Engineer: What surface does this minibinder cover on its target, a sensor histidine kinase from Blautia?

Target: VSVSIVCGSVLYFHLKEYNQQQLLLEEQNLRLRSLDNAKSTFLTTVAHEIKNPLSSISLHARDTSELLEEEPLDFSLMQENLRTIEQSVMRIDRIVLDLMDTVSIEQGRLALSLVPSDLSGLLHSVKKDYCSHASPKNNQLVLATQSGLPEISADPERLIQVVTNLISNAERHTQNGTITISLTGEPGWQTICVSDTGTGMSEEMRKNAL

Starting binder: MKEIKIEIYESRRVIVIKVQEGDDVYHYIFDIDGNLLGVLYEKAEDGPIEVTADLETNTVELRFRVN

A model of the two together, with the target as the first chain:
Amino acid sequence: VSVSIVCGSVLYFHLKEYNQQQLLLEEQNLRLRSLDNAKSTFLTTVAHEIKNPLSSISLHARDTSELLEEEPLDFSLMQENLRTIEQSVMRIDRIVLDLMDTVSIEQGRLALSLVPSDLSGLLHSVKKDYCSHASPKNNQLVLATQSGLPEISADPERLIQVVTNLISNAERHTQNGTITISLTGEPGWQTICVSDTGTGMSEEMRKNAL
Amino acid sequence: MKEIKIEIYESRRVIVIKVQEGDDVYHYIFDIDGNLLGVLYEKAEDGPIEVTADLETNTVELRFRVN
Repeated sequence: VSVSIVCGSVLYFHLKEYNQQQLLLEEQNLRLRSLDNAKSTFLTTVAHEIKNPLSSISLHARDTSELLEEEPLDFSLMQENLRTIEQSVMRIDRIVLDLMDTVSIEQGRLALSLVPSDLSGLLHSVKKDYCSHASPKNNQLVLATQSGLPEISADPERLIQVVTNLISNAERHTQNGTITISLTGEPGWQTICVSDTGTGMSEEMRKNAL
Repeated sequence: MKEIKIEIYESRRVIVIKVQEGDDVYHYIFDIDGNLLGVLYEKAEDGPIEVTADLETNTVELRFRVN
């Protein structure tokens, strides 16, 4: 038995295993760098978005302090400033809560809750929750779901959160209008669509309606 | 180790950052002011979820593959 042939075969097998391991490590390194870049970009964006409402709070608090030293006292303007401050605080609270949700997902990435989900039932529960509160901008929520759609693999708590937040986003940009949620099915796909009419009928839409 | 792909979609209502990490796909959905609206995760090479938005309408679409 040739010792050289046996040693060469053993060495060749180990080099092959080593190369496969190095390729896997390289892929993991690229994954970590891309995630780190995306996290850095996200955190920078969040920091800039927090600075804006903080600046608004500081400005309106200072303005109110100056108004308190003037005569006559303008209570209406001071009340408007306080409302602006309150809105800015609420925006910061939402940014912080959304950041904490993102961190929780990354830290517990293996704790995903993919289960068979009935999207129609999920959307009806979201509409029911929305309709239990008055719309401050006189908006209507319309739900149009196609019947007979199969369940899909999804995380229902995260979907409810996303759809609810999309509705709130649409509400912020819509007045005296309609926010529509639709669920449609195609071969191989189901689609949830969230749309809104915005601040009113466009000039084009008004023209066509005549 | 899996390839990492990042795609960004922007519309009149949202900014979507899709991060695909092998079979893991994360959709980070922001409003146009940069507030995080949510994160959707899926596990599939063909991705069972697509998030898109129509630049000409005020529409956001979430598309799910049927398994």

Analyst: It covers the edge of a beta sheet and the helix alongside. None of these binders has been made or assayed; all structures and outcomes are computed.

Engineer: True or false: swapping the binder's isoleucine 6 to methionine and leucine 62 to glutamine would outperform the starting design.

Analyst: False, it is predicted to underperform badly, with no reliable placement on the target. Ile6 only grazed the target, while Leu62 paired its backbone with target Ile192. Polar glutamine may suit that greasy neighborhood poorly, but either swap could be responsible.

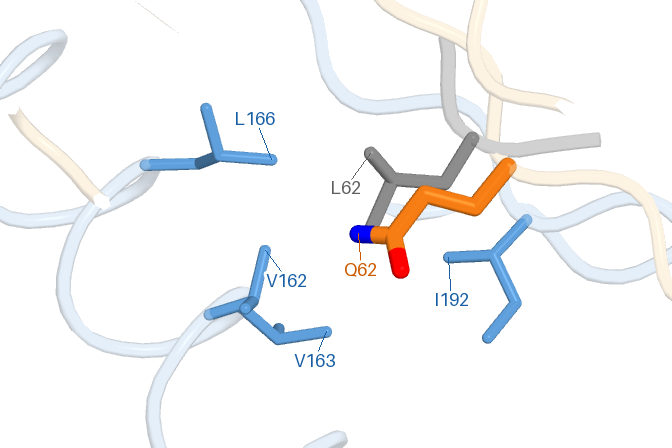
Leucine 62 to glutamine near target Val162, Leu166 and Ile192, with the old side chain gray, the new orange and the target blue. These views use one predicted model apiece and draw its polar contacts as dashes; the discussion ignores those that don't recur across predictions.

Engineer: Claim: glutamate 3 to aspartate makes a better binder. Agree or disagree?

Analyst: Agree, it is predicted to bind better and becomes the running best. Neither loop residue holds a steady target contact, so the contacts don't explain the gain.

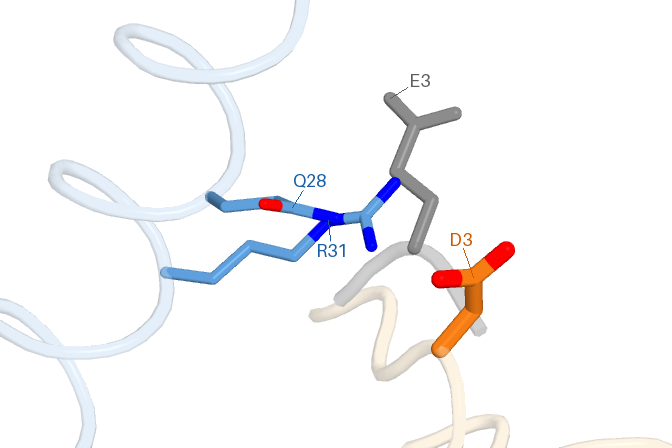
Glutamate 3 to aspartate, with target Gln28 and Arg31.

Engineer: Is valine 66 to leucine an upgrade?

Analyst: No, a predicted sidegrade, so valine stays. Both hydrogen-bond to the backbone of target Gly188 and lie against Trp189 and Gln190. The longer leucine also reaches target Ile152, without evident benefit.

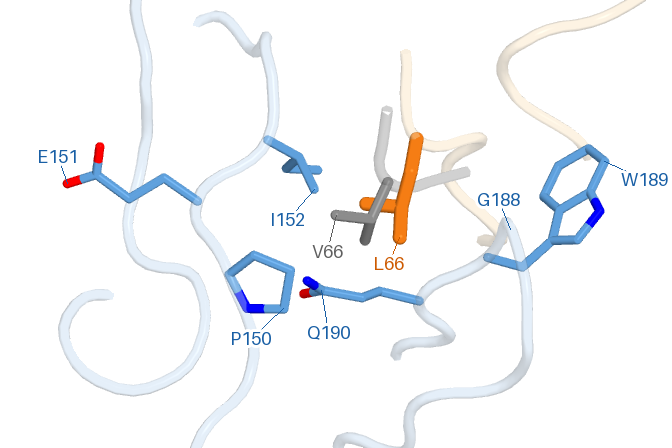
Valine 66 to leucine, with target Ile152, Gly188, Trp189 and Gln190.

Engineer: True or false: aspartate 3 to tyrosine with leucine 37 to histidine would outperform the running best.

Analyst: False, it is expected to fall far behind, with no trustworthy binding position. Asp3 had no stable contact, but Leu37 rested on target Asn165 and Asn169, its backbone bonding to Asn165. Histidine may fit that helix badly, though it isn't tried alone.

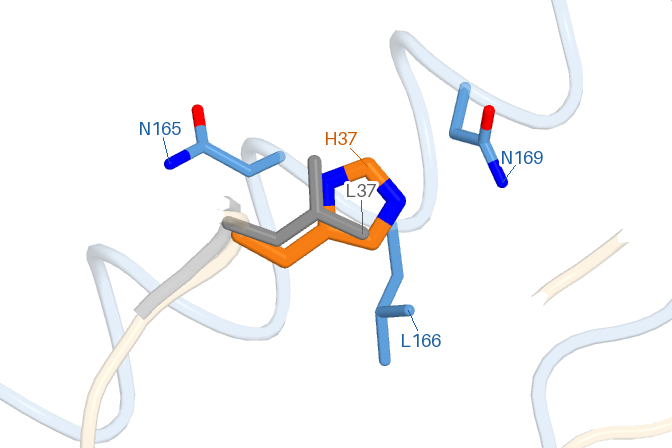
Leucine 37 to histidine, laid onto the earlier pose, with target Asn165, Leu166 and Asn169.

Engineer: Claim: glycine 38 to alanine with glutamate 61 to arginine binds better.

Analyst: Agree, far better by prediction, and both swaps carry forward. Alanine's methyl group presses on target Val162, which glycine only brushed. Arg61 lies over target Thr191 and Cys193, as glutamate did. The binder shifts: its Arg13 gains a hydrogen bond to target His173's backbone and its Ile49 meets target Leu112, while its Asn58 loses backbone pairing with target Asp196. Filling a small gap may help, but the credit can't be divided.

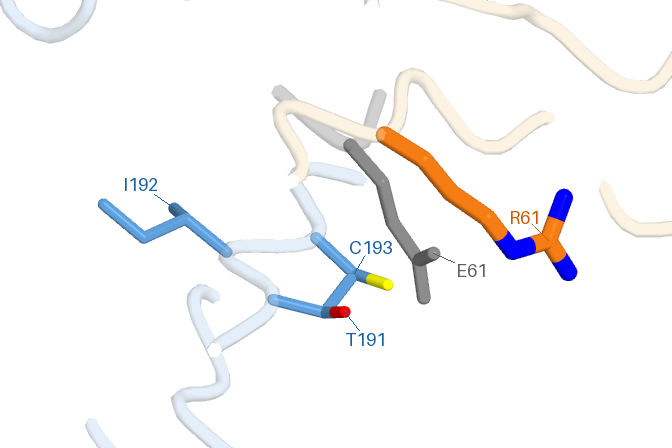
Glutamate 61 to arginine, the old binder laid onto the new pose, with target Thr191 and Cys193.

Engineer: Is asparagine 35 to arginine an upgrade?

Analyst: No, more of a sidegrade in the predictions. This loop position gives up a hydrogen bond to target Thr44 and brings positive charge near target Arg172, apparently at little cost. Asparagine stays.

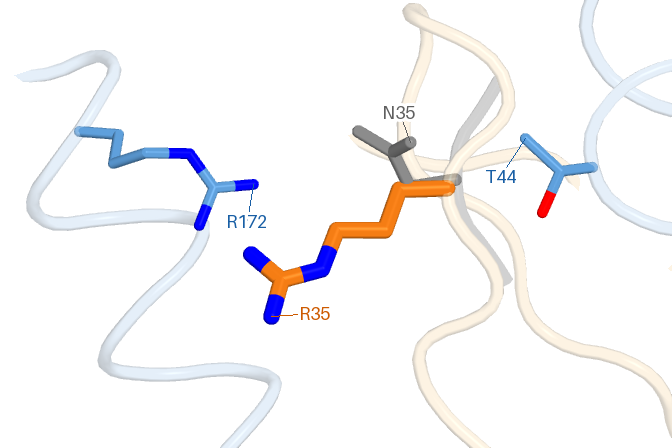
Asparagine 35 to arginine, with target Thr44 and Arg172.

Engineer: True or false: isoleucine 6 to aspartate with leucine 55 to proline would outperform the running best.

Analyst: False, the prediction is far worse. Neither position steadily touches the target, before or after, yet the binder moves and loses its contact with target Leu112 and its hydrogen bond to His173. A charge in its first strand or a rigid proline in the loop might disturb its fold.

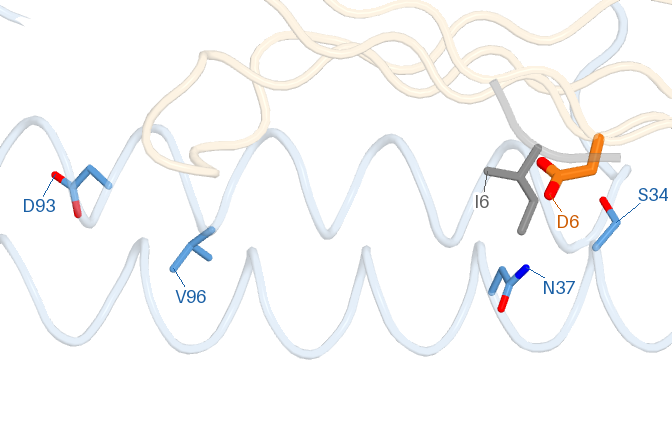
Isoleucine 6 to aspartate, with target Ser34, Asn37, Asp93 and Val96.

Engineer: Claim: arginine 13 to lysine with asparagine 58 to arginine binds better.

Analyst: Disagree; modelled binding is much worse. Arg13 reached from a loop to hydrogen-bond with target Asn169 and His173 and form a salt bridge with Asp196. Lysine keeps none of this. Arg58 bridges to Asp196, where asparagine hydrogen-bonded, but the binder shifts. Losing the network around arginine's branched tip is a plausible cause, though not isolated.

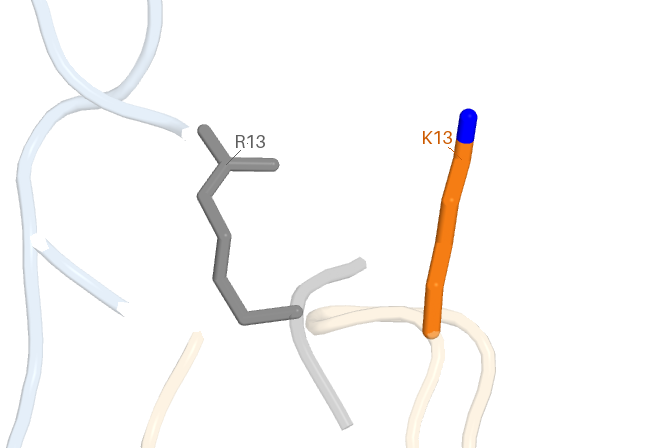
Arginine 13 to lysine, the old binder laid onto the new pose, with no target residue close enough to draw.

Engineer: Is isoleucine 15 to glutamate with valine 39 to isoleucine an upgrade?

Analyst: No, a computed sidegrade, and neither is kept. Position 15 loses its contact with target Lys51, while the larger Ile39 settles against target Leu110, which valine only skimmed. The effects may cancel, or both be small.

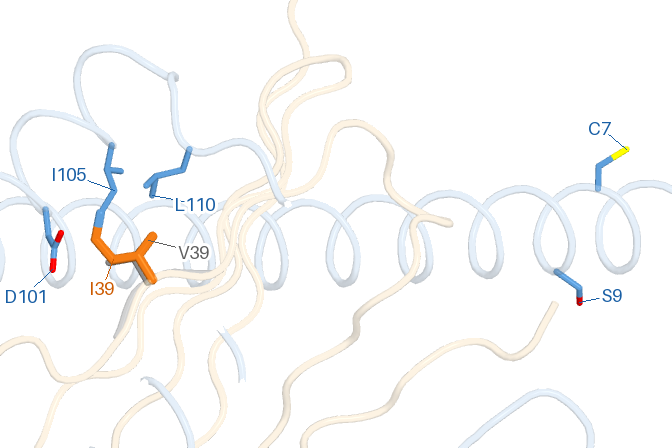
Valine 39 to isoleucine, with target Ile105 and Leu110.

Engineer: True or false: phenylalanine 30 to tyrosine would outperform the running best.

Analyst: False, the two are predicted to tie, so phenylalanine stays. It scarcely met target Leu43, and tyrosine finds no lasting partner, suggesting this strand position contributes little directly.

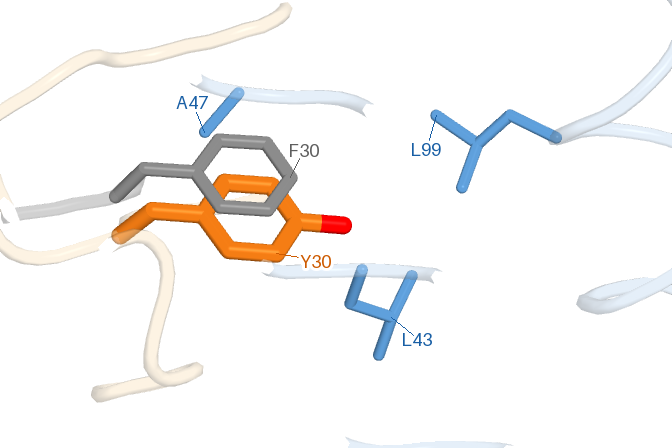
Phenylalanine 30 to tyrosine, with target Leu43, Ala47 and Leu99.

Engineer: Claim: leucine 55 to methionine with threonine 59 to tyrosine binds better.

Analyst: Disagree; it is expected to bind far worse. Position 55 stays clear of the target. Thr59, on the pairing strand, sat against target Cys193; tyrosine meets Ser195 instead as the binder shifts. The ring may be too bulky, though methionine could share the blame.

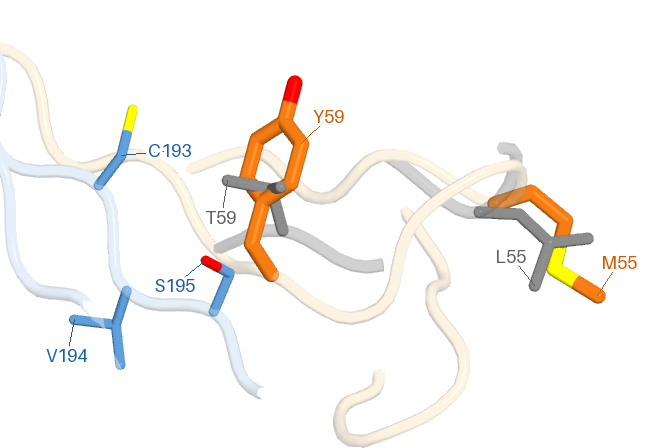
Threonine 59 to tyrosine and leucine 55 to methionine, the old binder laid onto the new pose, with target Cys193 and Ser195.

Engineer: Is glutamate 42 to glutamine with proline 48 to arginine an upgrade?

Analyst: Yes, a predicted upgrade and the new running best. Position 42 has no steady contact either way. Proline grazed target Leu114, and arginine also brushes Ser153 and Trp189, while the shifted binder's Leu40 leaves target Arg158. Such faint contacts don't explain the gain.

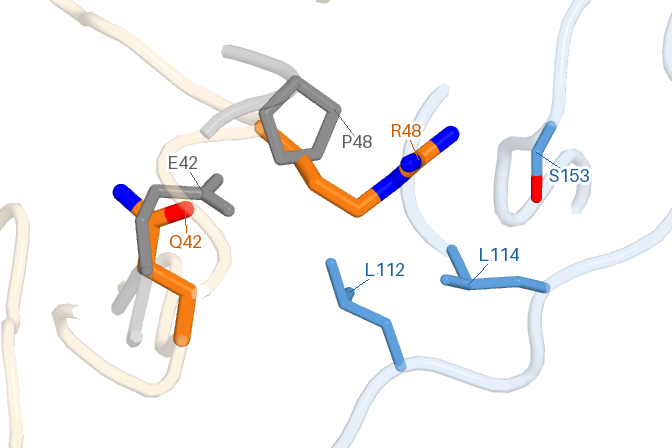
Proline 48 to arginine and glutamate 42 to glutamine, with target Leu112, Leu114 and Ser153.

Engineer: True or false: isoleucine 29 to threonine with valine 66 to alanine would outperform the running best.

Analyst: False, they tie in the predictions, and neither swap stays. Position 29 only skims the target's helix either way. Ala66 loses target Ile152 and Trp189 but keeps the backbone bond to Gly188. With leucine also tolerated, side-chain size seems secondary here.

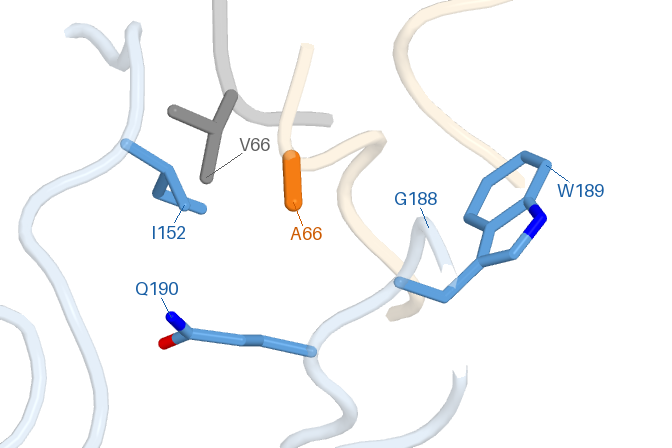
Valine 66 to alanine, with target Ile152, Gly188 and Trp189.

Engineer: Claim: arginine 61 to leucine binds better.

Analyst: Disagree; it is predicted to bind worse. Both cover target Thr191 and Cys193, but the binder moves and its Arg13 loses the bond to target His173. Arginine is favored over leucine, perhaps for its charge or reach; the local contacts don't say.

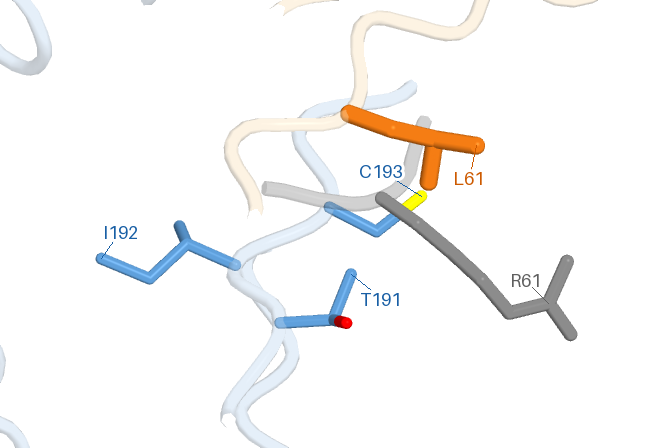
Arginine 61 to leucine, with target Thr191, Ile192 and Cys193.

Engineer: Is arginine 48 to lysine with phenylalanine 64 to tyrosine an upgrade?

Analyst: No, a modelled sidegrade, so neither is kept. Lys48 rests more firmly on target Leu114. Tyr64 retains phenylalanine's contacts with target Ile152, Leu159 and Ile192 and its backbone bond to Gln190, adding Leu119 and Ala154. This hydrophobic patch seems to accept either ring.

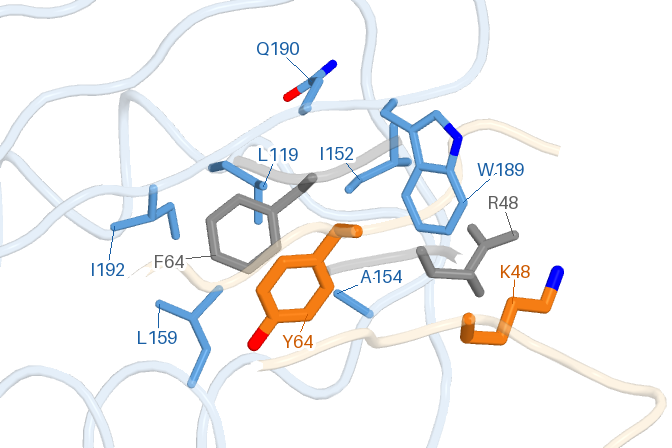
Phenylalanine 64 to tyrosine and arginine 48 to lysine, with target Leu119, Ile152, Leu159 and Ile192.

Engineer: True or false: leucine 37 to phenylalanine with valine 60 to alanine would outperform the running best.

Analyst: False, it is predicted to underperform. Phe37 leans on target Asn165 and Leu166, losing leucine's backbone bond to Asn165 and contact with Asn169. Ala60 still pairs with target Val194 and now touches Leu166. The binder's Ala38 leaves target Val162, so the ring may be prying it off the helix, though either swap could contribute.

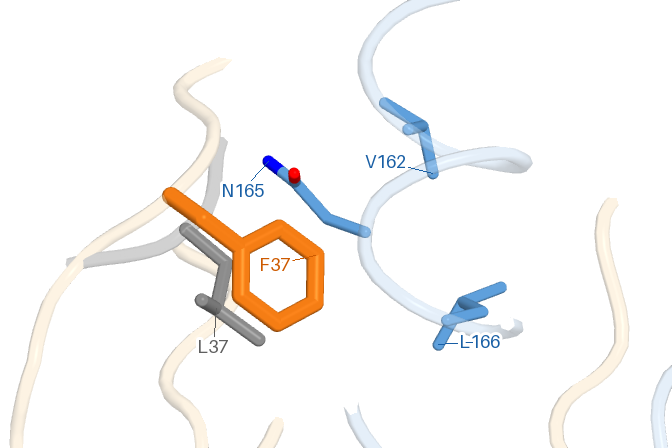
Leucine 37 to phenylalanine, the old binder laid onto the new pose, with target Val162, Asn165 and Leu166.

Engineer: Claim: isoleucine 49 to tyrosine with valine 60 to tryptophan binds better.

Analyst: Disagree; computed binding is far worse. Tyr49 only grazes target Leu112, where isoleucine sat snugly. Trp60 keeps the backbone pairing with target Val194 and adds contacts with Val162 and Leu166, but the binder shifts and its Asn58 loses hydrogen bonding to target Asp196. Either ring may be too large.

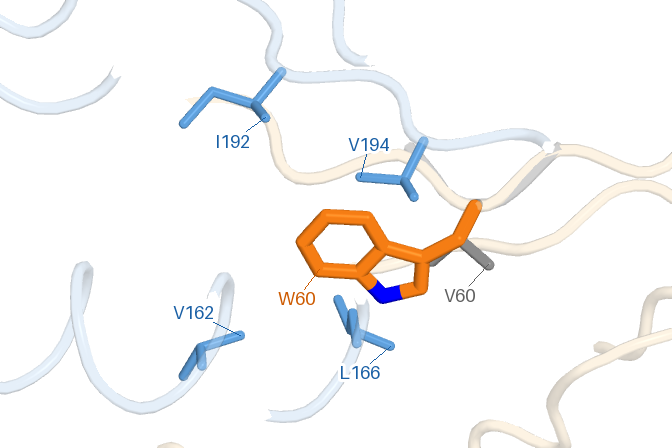
Valine 60 to tryptophan, with target Val162, Leu166, Ile192 and Val194.

Engineer: Which design comes out best?

Analyst: The one carrying Asp3, Ala38, Gln42, Arg48 and Arg61, predicted to bind far better than the start: MKDIKIEIYESRRVIVIKVQEGDDVYHYIFDIDGNLLAVLYQKAEDGRIEVTADLETNTVRLRFRVN

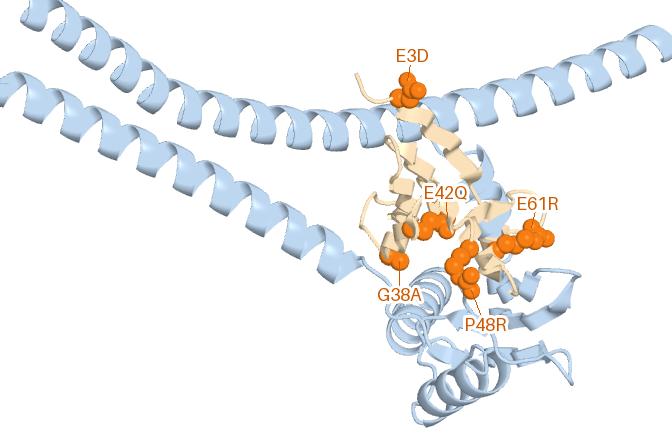
The final complex, target pale blue and binder pale orange, with side chains that differ from the start as orange spheres.

Engineer: What does this target want from a binder?

Analyst: The predictions favor a strand that extends the target's sheet, with binder positions 60, 62, 64 and 66 pairing with target Val194, Ile192, Gln190 and Gly188. Along it, they favor modest side chains at 59 and 60, arginine at 61, leucine at 62 and an aromatic ring at 64, while 66 tolerates several sizes. Against the target's helix, the favored design places Leu37 and a small Ala38, with Ile49 on target Leu112. Its Arg13 and Asn58 hold target Asp196, and its Asp31 and Arg63 form salt bridges with target Arg172 and Glu186.

The predictions disfavor leucine at 61. Judging from paired swaps, they also argue against rings at 37, 49, 59 or 60, glutamine at 62, lysine at 13 and changes that might unsettle the binder's fold.